# Exploring a minibinder interface, edit by edit

The target is the 3-isopropylmalate/(R)-2-methylmalate dehydratase small subunit from Pseudomonadota.

Target sequence: MPDGIPDTFIWALRGRCYKLGDDVPHPDGVIPAHFVTAREMDPQVLVPHLFEATDPGFSSRCQPGDLIVTGRNFGTGPKGNGYIAMHALGLGLLCESMSVQAYRAAICTGLRVLSPCPGITALCETGEDIAIDFLTGVFTNHTRGTTATFAPVPAALRELIAQGGNAGWLEHWWRQRSATTTDNTGAALAT

Starting minibinder: MSDESDEEKEEKKKKIVEKLVKQNDLDEEEVAEIVGEDNSDILEVYRKANKILDDYLEENFGQ

Folding the sequences together gives this model.
Amino acid sequence: MPDGIPDTFIWALRGRCYKLGDDVPHPDGVIPAHFVTAREMDPQVLVPHLFEATDPGFSSRCQPGDLIVTGRNFGTGPKGNGYIAMHALGLGLLCESMSVQAYRAAICTGLRVLSPCPGITALCETGEDIAIDFLTGVFTNHTRGTTATFAPVPAALRELIAQGGNAGWLEHWWRQRSATTTDNTGAALAT
Amino acid sequence: MSDESDEEKEEKKKKIVEKLVKQNDLDEEEVAEIVGEDNSDILEVYRKANKILDDYLEENFGQ
Repeated sequence: MPDGIPDTFIWALRGRCYKLGDDVPHPDGVIPAHFVTAREMDPQVLVPHLFEATDPGFSSRCQPGDLIVTGRNFGTGPKGNGYIAMHALGLGLLCESMSVQAYRAAICTGLRVLSPCPGITALCETGEDIAIDFLTGVFTNHTRGTTATFAPVPAALRELIAQGGNAGWLEHWWRQRSATTTDNTGAALAT
Repeated sequence: MSDESDEEKEEKKKKIVEKLVKQNDLDEEEVAEIVGEDNSDILEVYRKANKILDDYLEENFGQ
């Protein structure tokens, strides 16, 4: 049912690098564990606590277009509440690697994410001005004047990401169905 | 007020959609519990999105 990629959807991001290490667990490493246990999904509740244990106040300092760069095995854990906060803040995510479960969780929120990005942690540091085009995989570090290329967002997943993940996919379907139902109901009410 | 009965059904469906839109990373069993038997069209939309993702992941991460 959901078709196409909205004309206003942005695949290229440029912003400040926020670099994290290897094996960052999702509970407490990305978002406080009690939000994971409670299955908190409200971005307004989650956003202030993103990366709270490692960089208190991160969400008040970051800007849309900023890029989280991580080492290997990012975001381990049973659920991905923290990706909701990253998406709501307009962030992108570039990982040396992620488990299948972490990658699935990120994609399900509609987060612009690339994984694996082998060697990316050697290409940037926190505070540097970096850019990524998620459709071409072209990474640029403007602070250093360097470039690299990673595997881009797979064509198969682009519509899902652009629609805002599983929730956005359903919301789009509902809007189209409701518009059609409203039109039919208006015509049918003549009876 | 037979129209209210149909409107009540649509309003319940709207609330189910709103609940699902606010939640992420649900598996099919969790979605099915929320949707119930009368709203299989919602479940089917969710299954299609999941199938796209699951097919990709199996082909590329199942190695």

Every structure here is computed rather than measured, as is every verdict on whether an edit strengthens binding, weakens it or leaves it alone.

## Trial 1: Position 45

The binder's V45, on helix 3, rests against the target's L170 and W173. What comes of adding a carbon, with V to I at position 45?

Prediction: The design ranks about level with the start, which remains the current lead. I45 touches the same target residues, and the binder's K48 now meets the target's W169. Valine appears to fill this hydrophobic spot well enough already.

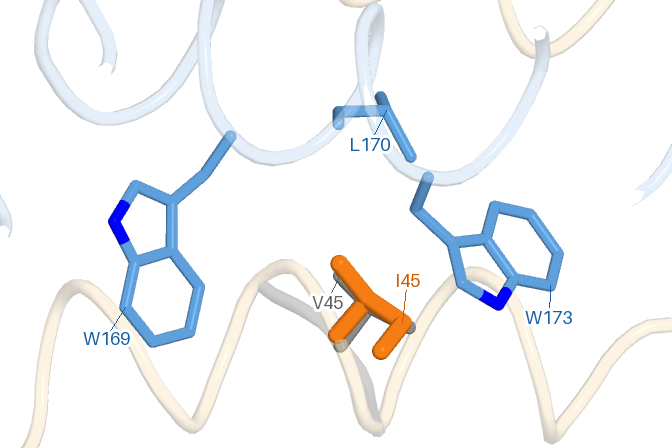
V to I at position 45, with the old side chain in gray, the new one in orange and the target's W169, L170 and W173 in blue. These views use one predicted model apiece and draw its polar contacts as dashes; a bond that most other predictions lack is treated as absent in the text.

## Trial 2: Position 42

A turn earlier on helix 3, the binder's I42 also lies against the target's L170 and W173. How does I to A at position 42 fare?

Prediction: It ranks far lower than the current lead, so I42 stays. No reliable bound structure emerges, leaving no new contacts to inspect. Alanine's methyl group is probably too short to cover the nonpolar surface that isoleucine buries.

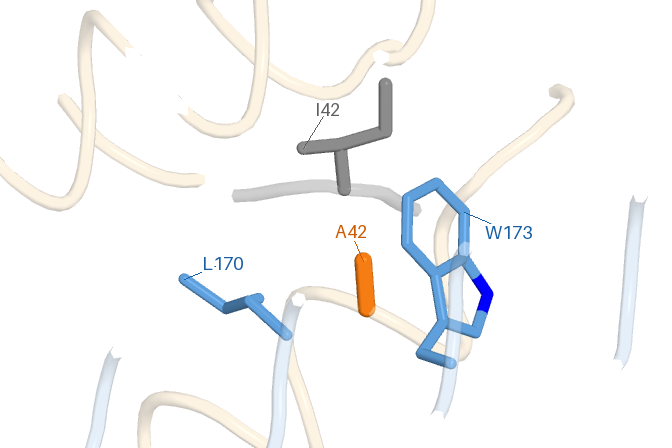
I to A at position 42, shown with the target's L170 and W173.

## Trial 3: Positions 10, 13 and 26

On binder helix 1, E10 forms a salt bridge with the target's R177, while K13 touches the target's W174 and the like-charged R177. The binder's loop residue L26 grazes the target's R39. What follows from E to D at position 10, K to H at position 13 and L to R at position 26?

Prediction: Together they rank lower and are dropped. In the binder, D10 keeps the salt bridge, H13 touches only the target's W174, and V21 gains contact with the target's A167. The new R26 brings a positive charge near the target's R39. Repulsion there could contribute, though the trial cannot separate the edits.

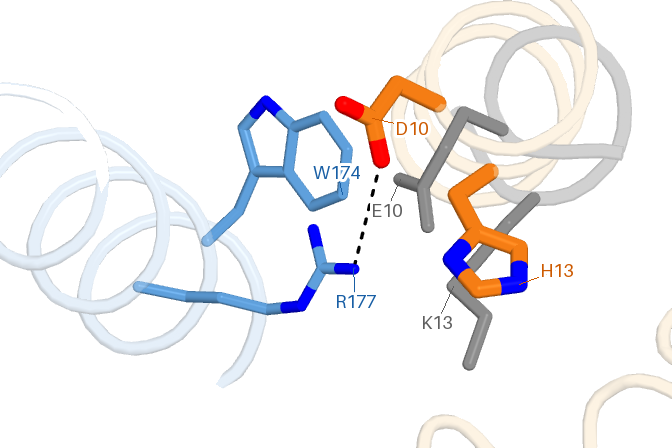
K to H at position 13 and E to D at position 10, with the target's W174 and R177.

## Trial 4: Position 61

Near the end of helix 3, the binder's F61 leans on the target's V100. Does F to L at position 61 make a difference?

Prediction: The ranking is essentially unchanged, and the current lead keeps F61. Leucine still reaches V100, and the binder's Y46 picks up the target's L170. An aromatic ring seems unnecessary at position 61 when another hydrophobic side chain takes its place.

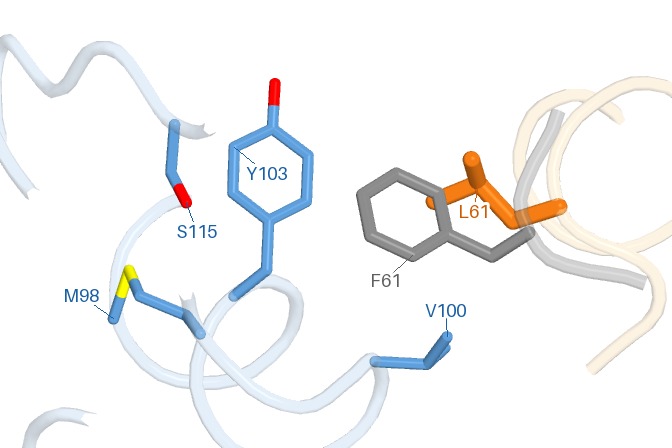
F to L at position 61, with the target's M98, V100, Y103 and S115.

## Trial 5: Position 25

D25, in the loop after binder helix 1, only brushes the target's K79 and G80. What does D to L at position 25 do?

Prediction: This design ranks higher and becomes the current lead. L25 settles among the target's M41, G80, I84, A105 and T109. A charged aspartate is costly to remove from water, whereas leucine is readily buried, so the gain likely comes from covering this largely nonpolar patch.

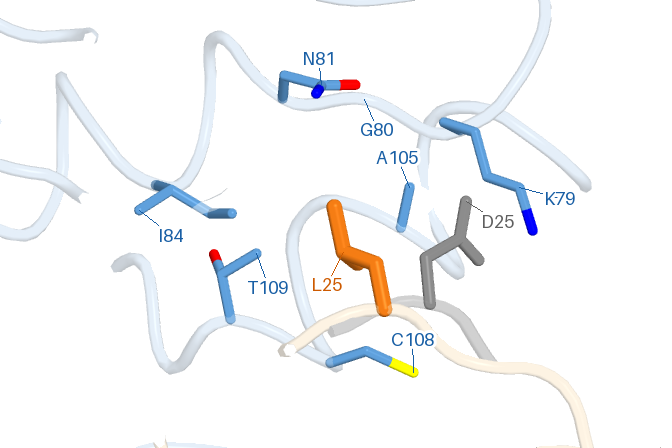
D to L at position 25, with target residues including K79, G80, I84, A105 and T109.

## Trial 6: Position 6

The binder's D6 sits early in helix 1 and makes no lasting contact with the target. Where does D to P at position 6 leave the design?

Prediction: It ranks about even with the current lead, and the edit is not kept. P6 makes no consistent contact either. Proline often disrupts helices, but is probably tolerated here because it lies near the helix's beginning and outside the interface.

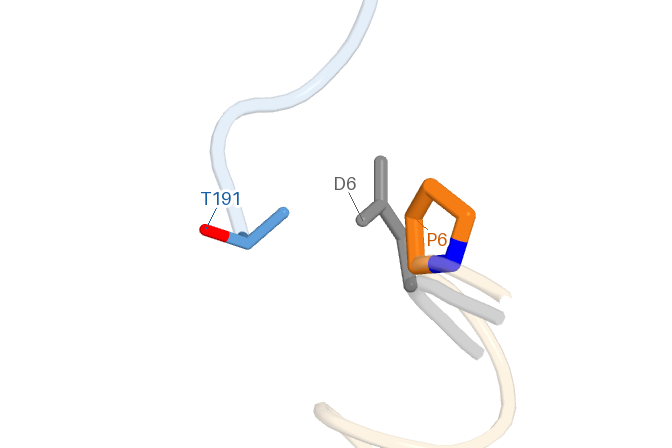
D to P at position 6, shown with the target's T191.

## Trial 7: Positions 20, 24 and 48

The binder's L20, on helix 1, touches the target's L170, and its loop residue N24 touches the target's I84. K48, on binder helix 3, has no steady partner. What happens with L to I at position 20, N to R at position 24 and K to E at position 48?

Prediction: The combination ranks higher, and all three edits join L25 in the current lead. I20 and R24 keep their predecessors' partners, while E48 lies against the target's W169 and hydrogen bonds to it. The binder's A49 gains the target's N166, and its D41 loses a salt bridge to the target's R177. Glutamate can accept a hydrogen bond from tryptophan's ring NH, a plausible benefit, but no edit can be credited alone.

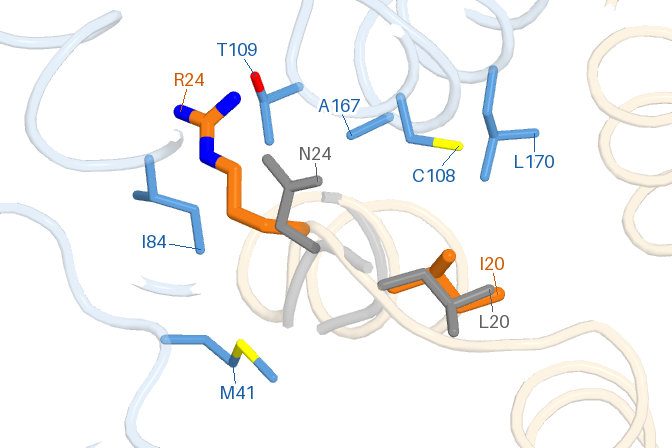
N to R at position 24 and L to I at position 20, with target residues including M41, I84 and L170.

## Trial 8: Position 45

In the current lead, V45 still sits against the target's L170 and W173. What is the effect of an aromatic ring here, through V to F at position 45?

Prediction: The edit ranks far lower and is discarded. F45 keeps those partners and also reaches the target's M1 and W169. However, the binder's A49 parts from the target's N166, and its N50 loses a hydrogen bond to the target's R104. Since isoleucine is tolerated in trial 1, the site seems to allow a little extra bulk, while a ring may shift the helix.

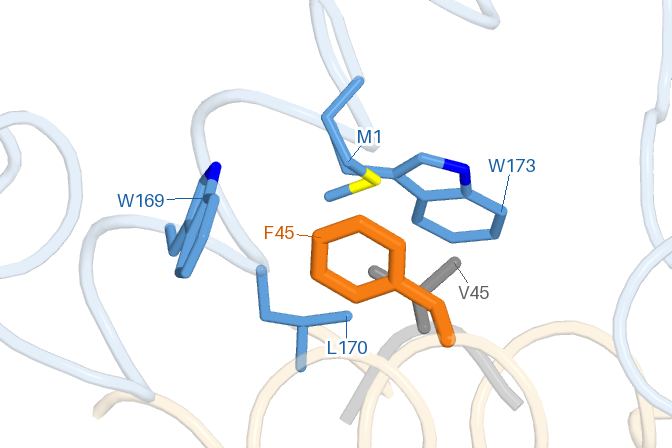
V to F at position 45, with the target's M1, W169, L170 and W173.

## Trial 9: Position 52

The binder's I52, on helix 3, contacts the target's W169. Does moving the side chain's branch point matter, with I to L at position 52?

Prediction: The two designs rank much the same, so I52 stays. L52 touches the target's L157 as well as W169, while the binder's N50 loses its hydrogen bond to the target's R104. These changes may offset each other, or both may be minor.

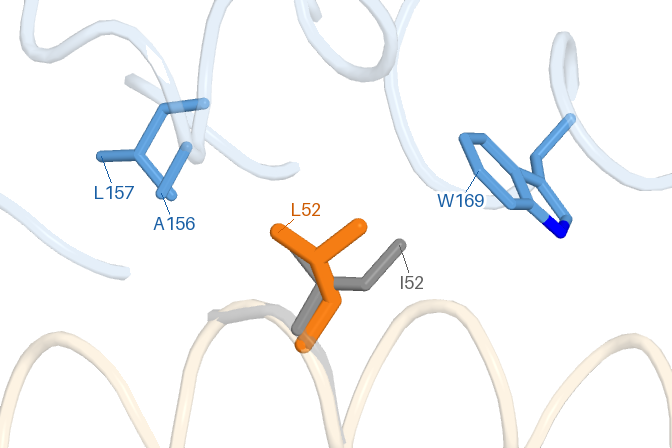
I to L at position 52, with the target's A156, L157 and W169.

## Trial 10: Position 46

Y46, on binder helix 3, lies against the target's N166. How does the design respond to Y to W at position 46?

Prediction: It ranks higher, and W46 is carried into the current lead. Tryptophan spans the target's N166, A167 and L170, and the binder's V21 now meets L170 too. The broader ring probably buries more of this target helix and tightens the packing around its leucine.

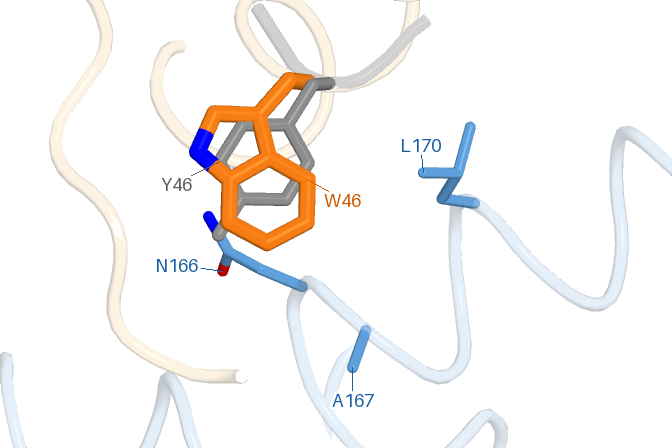
Y to W at position 46, with the target's N166, A167 and L170.

## Trial 11: Positions 10, 26 and 50

The binder's E10 pairs with the target's R177, its L26 skims the target's R39, and its N50, on helix 3, hydrogen bonds to the target's N166. What about E to M at position 10, L to F at position 26 and N to H at position 50?

Prediction: This set ranks far lower, and the current lead stands. M10 trades the salt bridge for contact with the target's W174, F26 reaches the target's M41 and C108, and H50 rests on N166 while keeping the hydrogen bond. Meanwhile, the binder's K13 leaves R177, and its L25 loses the target's M41 and I84. The missing charge pair may matter, or F26 may crowd L25 out of its patch, but neither effect is isolated.

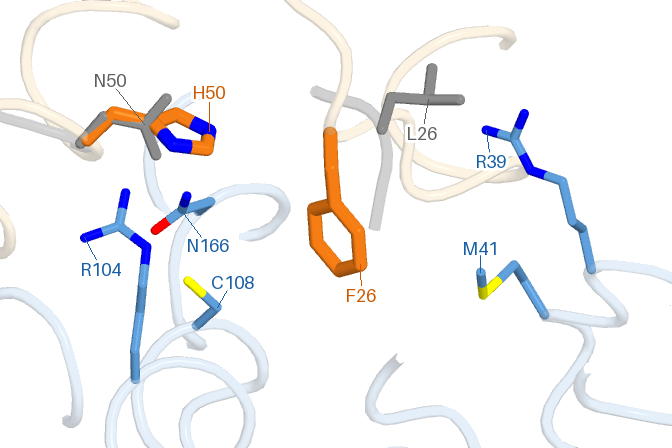
L to F at position 26 and N to H at position 50, with the target's R39, M41, R104, C108 and N166.

## Trial 12: Position 50

The current lead's N50 offers its polar side chain to the target's N166 in a hydrogen bond. What results from N to M at position 50 on its own?

Prediction: The ranking holds about steady, and N50 is retained. Methionine makes only glancing contact with the target's R104 and N166. The hydrogen bond therefore looks dispensable, perhaps because water can satisfy the same groups.

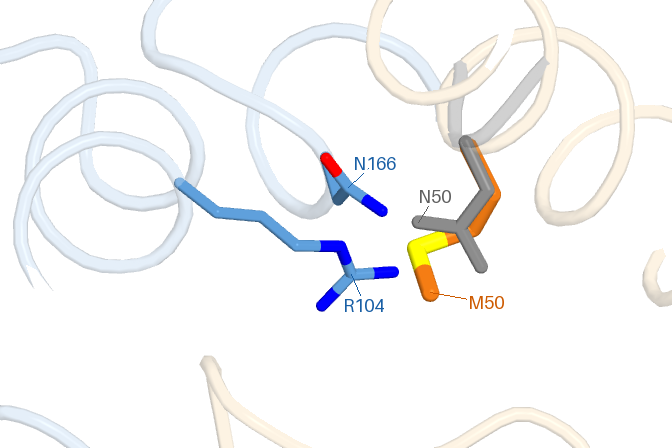
N to M at position 50, with the target's R104 and N166.

## Trial 13: Position 49

The binder's A49, midway along helix 3, touches the target's N166 and W169. How does A to K at position 49 compare?

Prediction: It ranks far lower than the current lead and is set aside. K49 forms a salt bridge with the target's E159 and still touches W169, and the binder's L53 gains the target's L160. Yet the binder's I42 and V45 both lose the target's L170, and its D41 loses the target's W173. The long side chain likely levers helix 3 away, at a cost the salt bridge cannot repay.

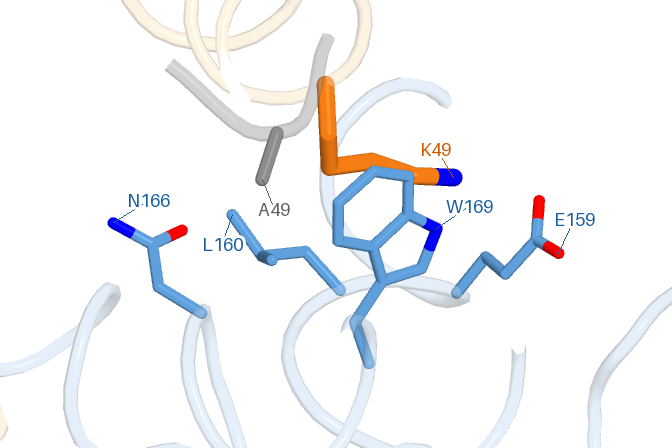
A to K at position 49, with the target's E159, L160, N166 and W169.

## Trial 14: Positions 20, 46 and 53

The binder's I20 touches the target's L170, and its W46 covers the target's N166, A167 and L170. Further along binder helix 3, L53 meets the target's R104, I107 and L157. What comes of I to W at position 20, W to L at position 46 and L to Q at position 53?

Prediction: The design ranks far lower, and none of the edits is kept. Its placement on the target is too uncertain for contacts to explain the result. Crowding at position 20, reduced coverage at 46 and a polar amide in a mostly hydrophobic site at 53 are all possible causes.

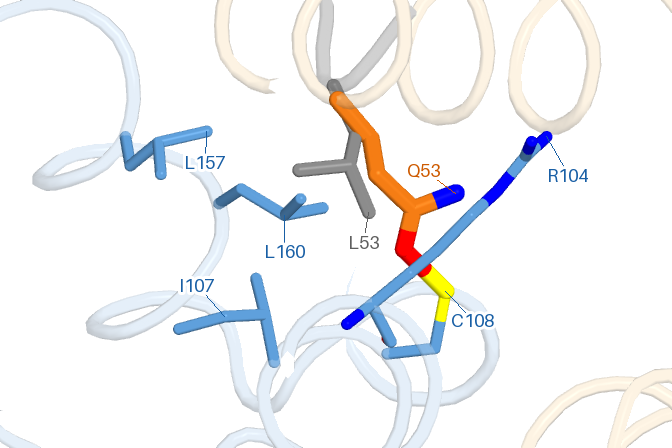
L to Q at position 53, with the target's R104, I107, C108, L157 and L160.

## Trial 15: Positions 1, 13 and 49

The binder's terminal M1 has no regular target contact. Its K13 touches the target's W174 and R177, and its A49 touches the target's N166 and W169. Where do M to S at position 1, K to A at position 13 and A to S at position 49 take the design?

Prediction: It ranks on a par with the current lead, which stays in place. S1 remains unengaged, A13 touches only W174, and S49 keeps alanine's contacts while adding a hydrogen bond to N166. The binder's V21 loses the target's L170. Serine seems small enough to fit where lysine does not, although opposing effects could be hidden among these edits.

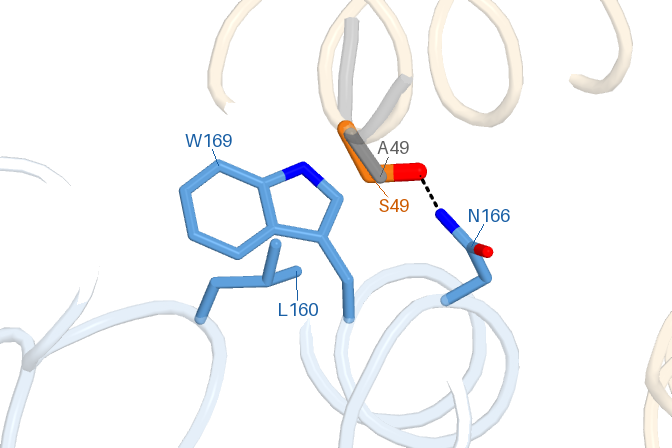
A to S at position 49, with the target's L160, N166 and W169.

## The best design

The overall best is the design from trial 10, which ranks far higher than the start and has a confidently predicted interface. It carries L to I at position 20, N to R at position 24, D to L at position 25, Y to W at position 46 and K to E at position 48.

Final sequence: MSDESDEEKEEKKKKIVEKIVKQRLLDEEEVAEIVGEDNSDILEVWREANKILDDYLEENFGQ

In this model, the binder's R24 also touches the target's P43 and hydrogen bonds to the backbone of the target's M41. The binder's L25 makes a backbone hydrogen bond to the target's K79.

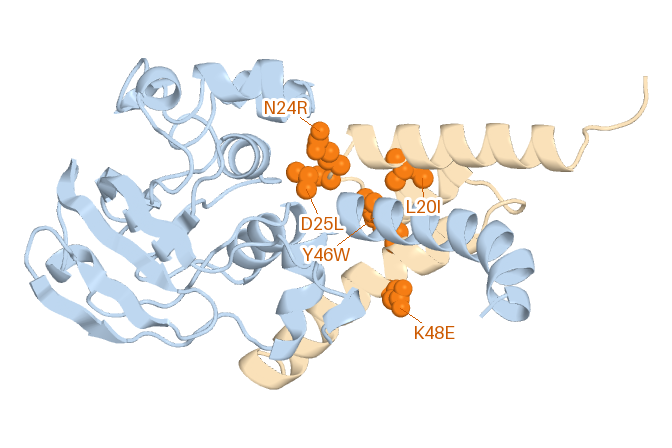
The whole final complex, with the target in pale blue, the binder in pale orange and side chains that differ from the start as orange spheres.

## What this target wants from a binder

The predictions favor closely fitted hydrophobic coverage of the target helix bearing W169, L170, W173 and W174. On the binder, that means a substantial aliphatic side chain such as isoleucine at position 42, valine or isoleucine at 45, tryptophan at 46 and a small residue at 49. The binder's V17, I20, V21 and I52 complete this surface, and its L53, Y56, L57 and F61 extend it toward the target's L157 and V100. Leucine serves about equally well at positions 52 and 61.

The predictions also favor leucine at binder position 25, against the target's M41 and I84. The binder's I20, R24 and E48 are supported only as a group. Its E10, E30 and D54 pair with the target's R177, R39 and R104 respectively, which suggests that acidic residues suit these positions, though none is tested alone.

The changes to avoid are shrinking binder position 42 to alanine, placing a bulky ring at 45 and putting a long, charged residue at 49. Positive charge or an aromatic ring at 26 is suspect too, but only from combined edits. In these models, a new contact is a poor trade when it disturbs the packing already in place.